The target is 3-hydroxydecanoyl-[ACP] dehydratase from Gammaproteobacteria.

Target sequence: MRTREAIAALIPHQGLMCLWEEVVDWDDERIVLRSHGHRDPAHPLRHAQRLHAVHLCEYGAQIMAVHGGLLAARDGAAIRPGVLVALRGVQLQLVRIDDLPGALEGTARKLIDTGESWQYEFEIRHAGDLIAQGRAAVMARPDQSVSGSDGSSSQSSSSA

Starting minibinder sequence: QVLIEKTVYVITPDGVRMAYVVRRLPRRRFTVDARYIPPSEEVEKRMHRFGGILPLSDLDRDQ

Modelled complex:
């Protein structure tokens, strides 16, 4: 699964907001992703033609979303909607990333999986150097309505 | 020590509303914590969509 379009099919983000471009490797516990999109002038998170490093938070959050989608697809299960509830202790080692030559490499490792909540630690590297690290927490979306549906088809990923 | 702290309100790409608490540390390092915030009419007027909401000059100047 090697293209942004293929990755976007696994997560709720569409088009240019799917930030990762390549799944390098993964298993039940961890994932490695790669992207050159930070250098693209059309990057949707750029402001005044610069991409602030704070947006590595969104890169980090998307790593865990891709991992969850891959696990669900492998197992023939429906991708369960989740809500990012927190980013904790994210540390950024620089101010901007639009001018970094070469790829960003993101890794995430699952720390907790209860079936209803997930916690990952993630790292983002450039040319071997750590530029971001932190933890992300996601919870399964509570059922909002189950009347008249088998299985949860009334679960909608409505924008809030 | 924390040199400066800013809270920035954003709408994530999936429509979730987050408050980013960004702290500047010495040597151009930053920490970020983020949490979900419930919608309200006042919050909606102040929200920035992803796609260039955090101006770099504000972070540099405010530090």
């Amino acid at each position: 699964m090697r293209t942004r379009e293929a990755i976007a099919a696994l997560i709720p983000h569409q088009g240019l907001m799917c930030l990762w471009e390549e799944v390098v490797d993964w298993d039940d516990e961890r994932i490695v992703l790669r992207s050159h999109g930070h250098r693209d002038p059309a990057h949707p998170l750029r402001h005044a033609q610069r991409l602030h490093a704070v947006h590595l938070c969104e890169y980090g959050a998307q790593i865990m979303a891709v991992h969850g989608g891959l696990l669900a697809a492998r197992d023939g299960a429906a991708i369960r909607p989740g809500v990012l509830v927190a980013l904790r202790g994210v540390q950024l080692q620089l101010v901007r990333i639009d001018d970094l030559p070469g790829a960003l490499e993101g890794t995430a490792r699952k720390l907790i999986d209860t079936g209803e909540s997930w916690q990952y630690e993630f790292e983002i590297r450039h040319a071997g150097d750590l530029i971001a690290q932190g933890r992300a927490a996601v919870m399964a979306r509570p059922d909002q309505s189950v009347s008249g549906s088998d299985g949860s088809s009334s679960q909608s990923s409505s924008s809030a | 020590q924390v040199l400066i702290e800013k809270t920035v309100y954003v709408i994530t790409p999936d429509g979730v509303r987050m408050a980013y608490v960004v702290r500047r540390l010495p040597r151009r390092r930053f920490t970020v914590d983020a949490r979900y915030i419930p919608p309200s009419e006042e919050v909606e007027k102040r929200m920035h969509r992803f796609g260039g909401i955090l101006p770099l000059s504000d972070l540099d100047r405010d530090q």

All structures and binding changes described here are a computational model's predictions, not experimental observations.

## Variant 1: F30H

Q: Binder F30, on strand 3, rests against target H52, L92 and V95, and its backbone hydrogen-bonds to that of L92. What does histidine do in its place?

A: The swap is predicted to weaken binding sharply, so the starting sequence remains the working design. The model finds no reliable placement for this binder. Histidine keeps a ring but is smaller and more polar, which probably suits this largely hydrophobic patch poorly.

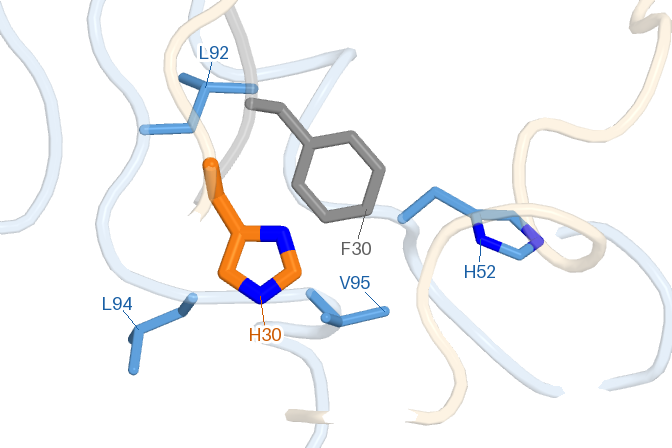
F30H beside target H52, L92, L94 and V95, with the old side chain in gray, the new one in orange and target residues in blue. Each close-up shows one of several predicted models, with close polar atoms joined by dashes; the discussion ignores those that don't recur across predictions.

## Variant 2: Y20N

Q: Binder Y20, on strand 2, lies against C57 in a target helix. How does asparagine compare?

A: Predicted binding is greatly reduced, and Y20 stays. No dependable bound structure emerges. A likely reason is that the short, polar asparagine cannot fill the space the aromatic ring occupies against the helix.

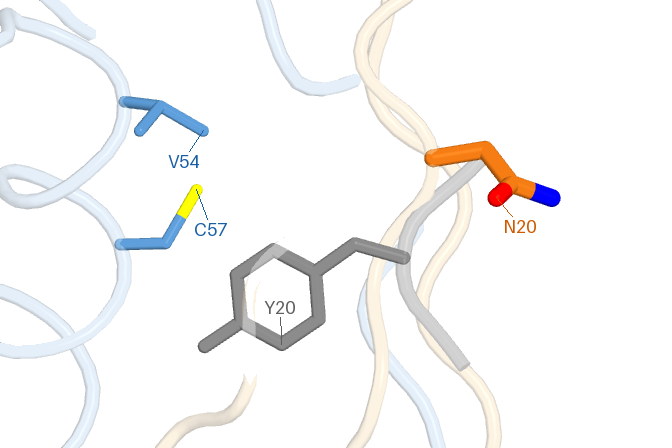
Y20N with target V54 and C57.

## Variant 3: T12R

Q: Binder T12, on strand 1, has no consistent contact with the target. What happens when it becomes arginine?

A: Predicted binding is greatly improved, and T12R enters the working design. R12 forms a salt bridge with target E58 and leans on target L84. Arginine's length and positive charge probably let it engage partners beyond threonine's reach. Elsewhere, binder R29 meets target Q93, while binder G52 loses its backbone hydrogen bond to target H47 and binder L54 leaves target V54.

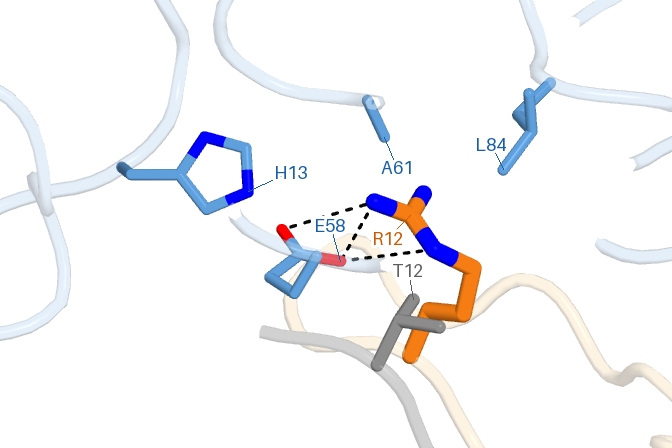
T12R among target H13, E58, A61 and L84.

## Variant 4: F50Y

Q: Binder F50 sits in a loop, against target L45 and E58. What follows from adding a hydroxyl to its ring?

A: Predicted binding is essentially unchanged, and the working design keeps F50. Y50 holds no persistent contact with the target, which suggests that the ring's packing here contributes little.

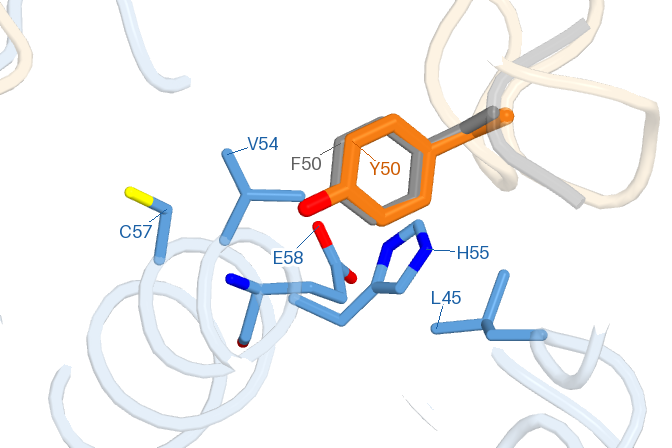
F50Y near target L45, V54, H55, C57 and E58.

## Variant 5: R12P

Q: Binder R12, on strand 1, pairs its charge with target E58 and touches target L84. How does proline fare here?

A: It is predicted to weaken binding, so R12 is retained. P12 only grazes target M17, L45 and E58. Binder D14 gains a hydrogen bond to the backbone of target Q14 and binder Y20 reaches target V54, while binder V16 loses target V83. The missing salt bridge is a likely cause, and proline, which lacks a backbone NH, may also disturb the strand.

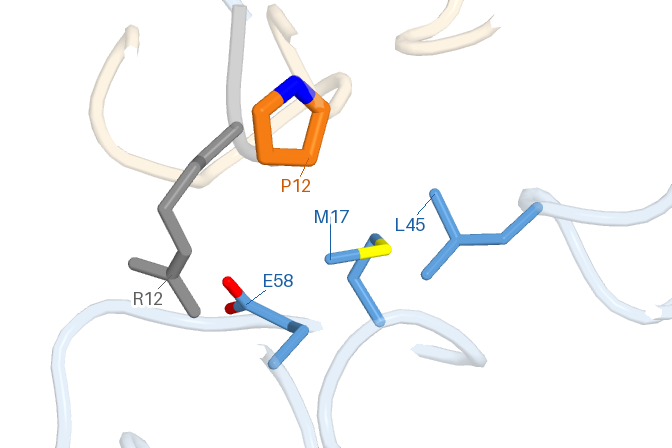
R12P with target M17, L45 and E58, the old binder overlaid on the new pose.

## Variant 6: V22I

Q: Binder V22, on strand 2, just brushes V54 in a target helix. What is the effect of isoleucine?

A: The swap is predicted to strengthen binding and joins T12R in the working design. I22 settles against target V54. Isoleucine keeps the branched shape that suits a strand, and its extra carbon probably closes a small hydrophobic gap.

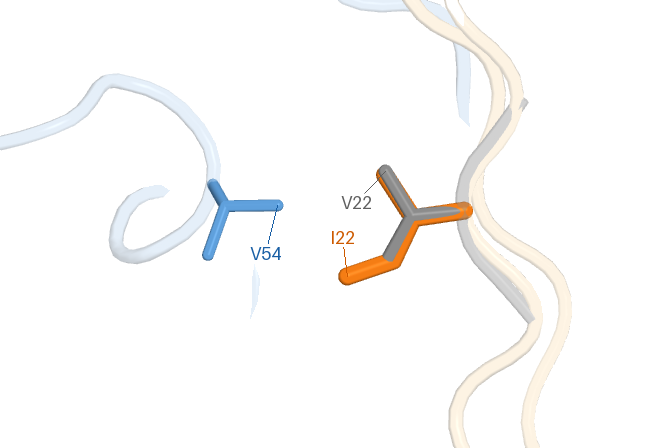
V22I beside target V54.

## Variant 7: Y36R

Q: Binder Y36, on strand 3, contacts target V85, and their backbones are hydrogen-bonded. Does arginine make a difference?

A: Predicted binding stays about level, and the swap is not carried forward. R36 preserves both the backbone bond and the packing with target V85. This position seems to work mainly through strand pairing, which does not require an aromatic ring.

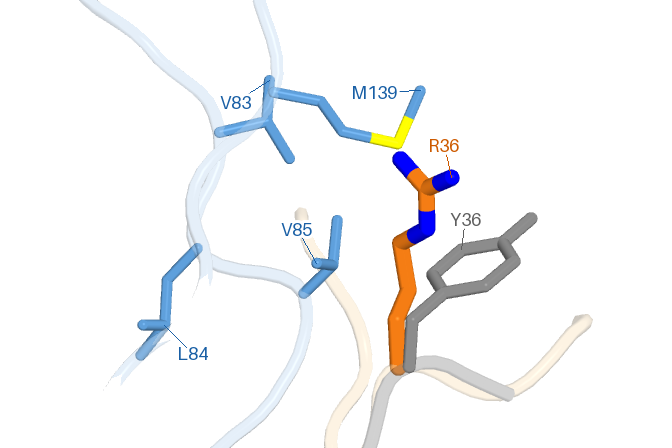
Y36R alongside target V83, L84, V85 and M139.

## Variant 8: G51I

Q: Binder G51, in a loop, makes only glancing contact with target P44 and L45. What comes of giving it an isoleucine side chain?

A: There is no appreciable change in predicted binding, so G51 remains. I51 does nestle against target M17 and P44. The contacts do not explain why this brings no benefit, though losing glycine's backbone freedom could offset the added packing.

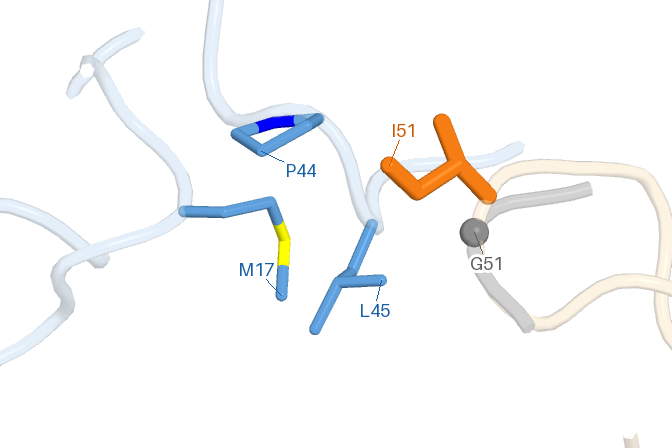
G51I with target M17, P44 and L45.

## Variant 9: V16T

Q: Binder V16, on strand 2, rests on V83 in a target strand. How does the similarly shaped but polar threonine compare?

A: Predicted binding is effectively unchanged, and the working design keeps V16. T16 only skims target V83 and L84, and binder F50 loses a contact with target M17. Close hydrophobic packing at this position appears to be dispensable.

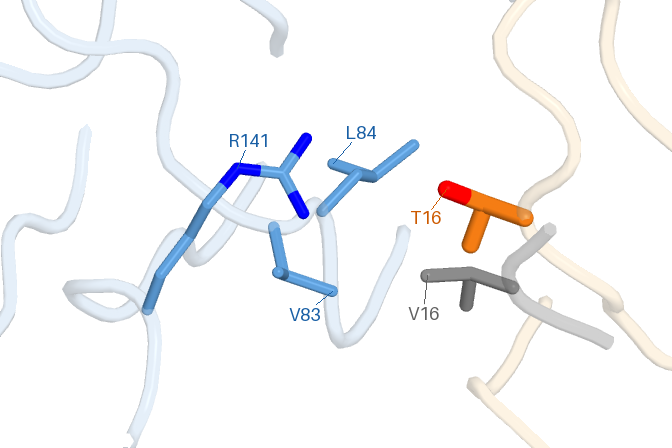
V16T near target V83, L84 and R141.

## Variant 10: I53N

Q: Binder I53, in a loop, lies against H47 in a target loop. What does asparagine do here?

A: Predicted binding is improved, and I53N joins T12R+V22I in the working design. N53 stays against target H47 and now hydrogen-bonds to it, while binder F50 loses touch with target M17. The small amide plausibly complements histidine's polar ring better than a hydrocarbon does.

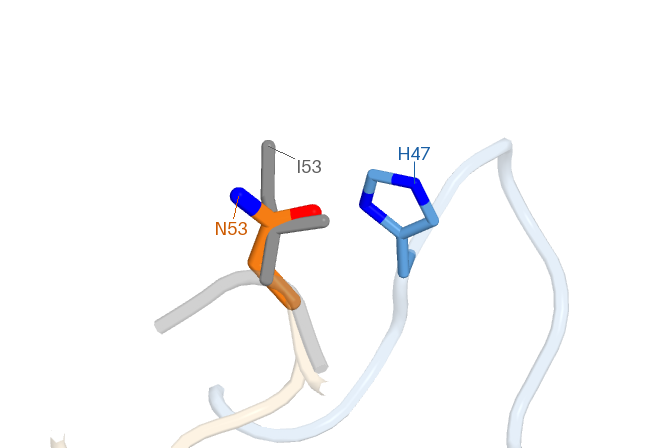
I53N beside target H47.

## Variant 11: D33L

Q: Binder D33, on strand 3, hydrogen-bonds to the backbone of target G89. What is the result of swapping in leucine?

A: The swap is predicted to weaken binding severely, and D33 is kept. The model cannot place the variant with any certainty. Leucine resembles aspartate in shape, but its side chain cannot accept a hydrogen bond, so it probably removes an anchor that aligns strand 3 with the target.

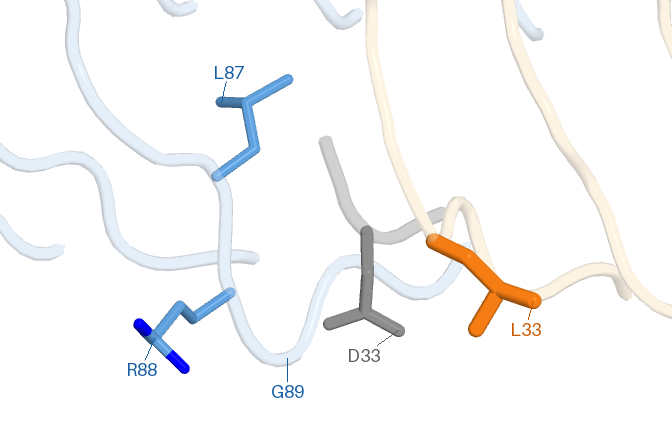
D33L with target L87, R88 and G89.

## Variant 12: N53H

Q: Binder loop residue N53 both touches and hydrogen-bonds to target H47. How does histidine perform in that role?

A: Predicted binding is reduced, so N53 stays. H53 makes the same kinds of contact with target H47, while binder F50 gains target M17 and binder L54 gains target H55. These contacts do not account for the decline; the bulkier ring may simply fit less comfortably than the amide.

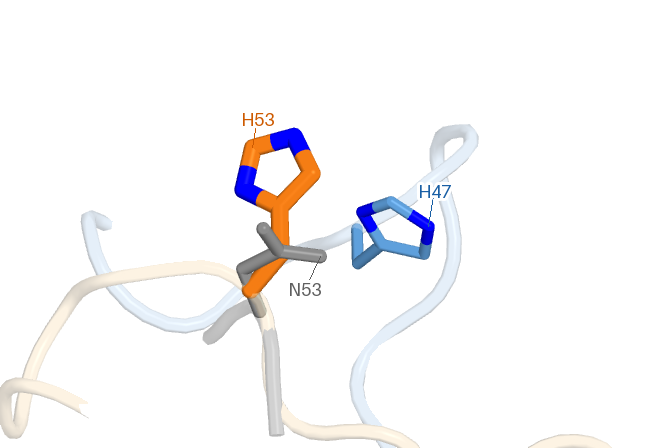
N53H next to target H47.

## Variant 13: P13N

Q: Binder loop residue P13 touches target H13, M17 and E58 in the starting design, but has no lasting target contact in the working design. What happens with asparagine?

A: This variant is predicted to weaken binding and is set aside. N13 finds no regular partner either. Binder L54 picks up target H55, and binder Y20 loses a contact with target L87. The effect may be indirect, with proline's rigidity shaping the loop next to binder R12.

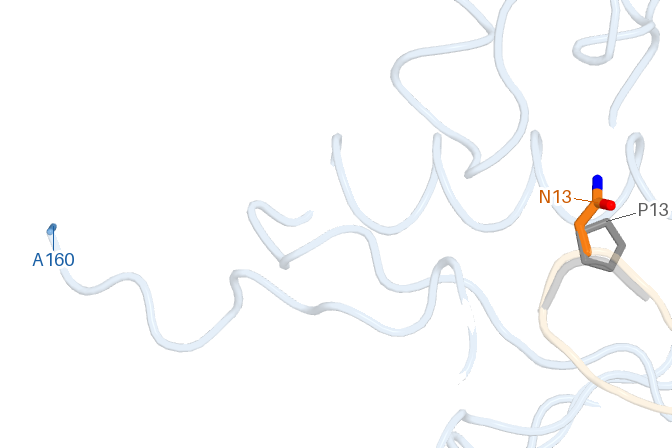
P13N shown with target A160.

## Variant 14: V16E

Q: Binder V16 contacts target V83 from strand 2. What does the longer, negatively charged glutamate do?

A: Predicted binding is reduced, and V16 remains. E16 touches target V83 and L84 and hydrogen-bonds to the backbone of the latter. Binder P13 gains target M17 and E58, and binder D14 gains target H13, but binder M18 and Y20 lose target V85 and L87, respectively. Since threonine is tolerated, polarity alone is an unlikely cause. Glutamate's length, or the cost of partly burying its charge, may unsettle strand 2.

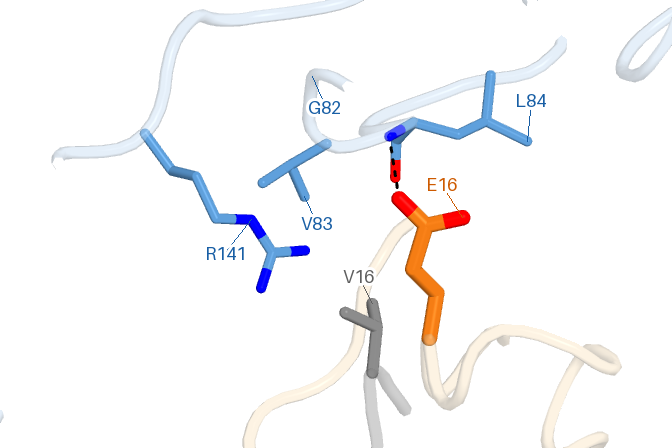
V16E among target G82, V83, L84 and R141.

## Variant 15: F30N

Q: Binder F30, on strand 3, covers target H52, L92 and V95 and pairs its backbone with L92. How does asparagine fare?

A: The swap is predicted to weaken binding, so F30 is retained. N30 keeps the backbone bond and packing with target L92 but loses H52 and V95. Together with F30H, this suggests that the site prefers a large nonpolar side chain. The drop is milder than with histidine, but the two swaps are made in different working designs and cannot be ranked directly.

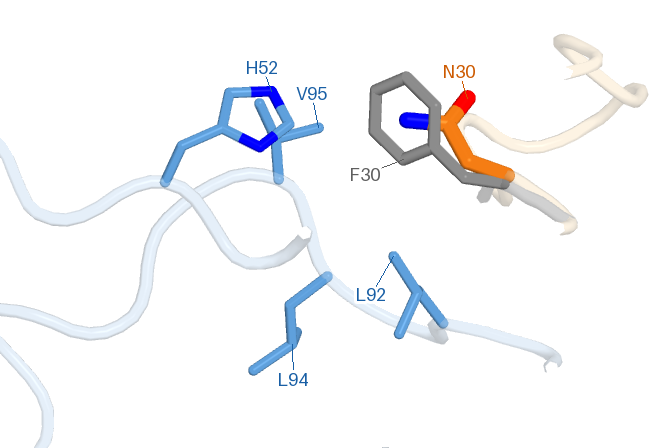
F30N with target H52, L92, L94 and V95.

## Variant 16: Y36I

Q: Binder Y36, on strand 3, meets target V85 through packing and a hydrogen bond between backbones. What is the effect of isoleucine?

A: Predicted binding is about the same, and Y36 stays. I36 maintains both interactions, and binder D14 adds a hydrogen bond to target S159. Aromatic, charged and branched side chains all perform alike here, which again points to the backbone as the main contributor.

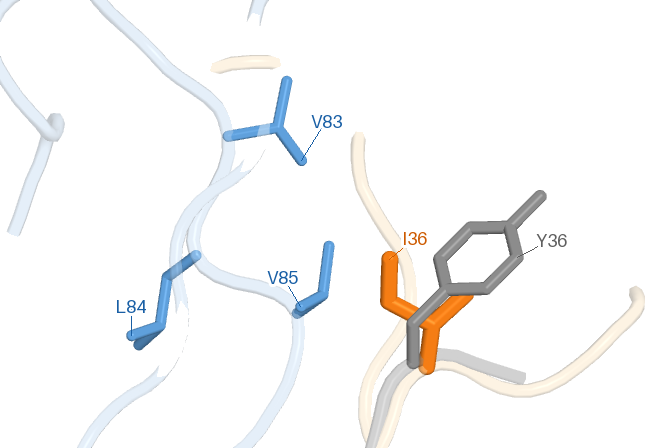
Y36I alongside target V83, L84 and V85.

## The final design

The best design overall is T12R+V22I+I53N. Its predicted binding is greatly improved over the start, and its interface is modelled with confidence.

Final sequence: QVLIEKTVYVIRPDGVRMAYVIRRLPRRRFTVDARYIPPSEEVEKRMHRFGGNLPLSDLDRDQ

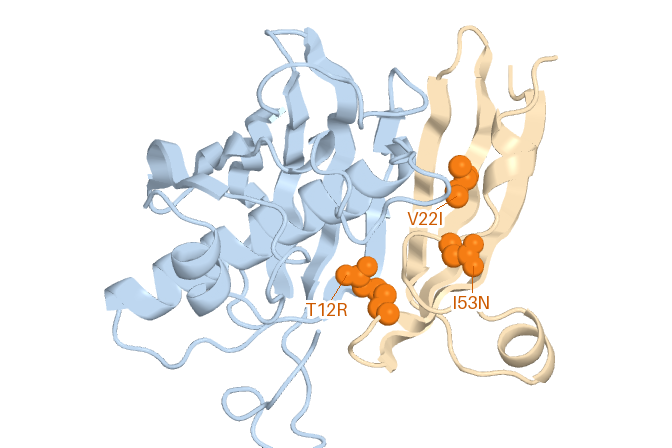
The whole final complex, with the target in pale blue, the binder in pale orange and the side chains of T12R+V22I+I53N as orange spheres.

## What this target wants

The predictions favor a binder whose strand 3 pairs with the target's backbone, joining binder F30, V32, A34 and Y36 to target L92, V90, L87 and V85, respectively. On that strand they favor a large nonpolar ring at position 30 and a hydrogen-bond acceptor such as aspartate at 33, directed at the backbone of target G89.

Beyond that strand, the preferred binder has a long, positive side chain at 12 for target E58, an aromatic residue at 20 near target C57 or L87, isoleucine at 22 for target V54, and a compact amide at 53 for target H47. Binder positions 36, 50 and 51 tolerate the swaps tried, as does 16 with threonine, but none of these offers a clear gain.

The predictions argue against smaller polar residues at binder positions 20 and 30, leucine at 33, proline at 12, asparagine in place of P13, glutamate at 16 and histidine in place of N53. The last two add contacts yet reduce predicted binding, so a new contact alone is not enough reason to keep a swap.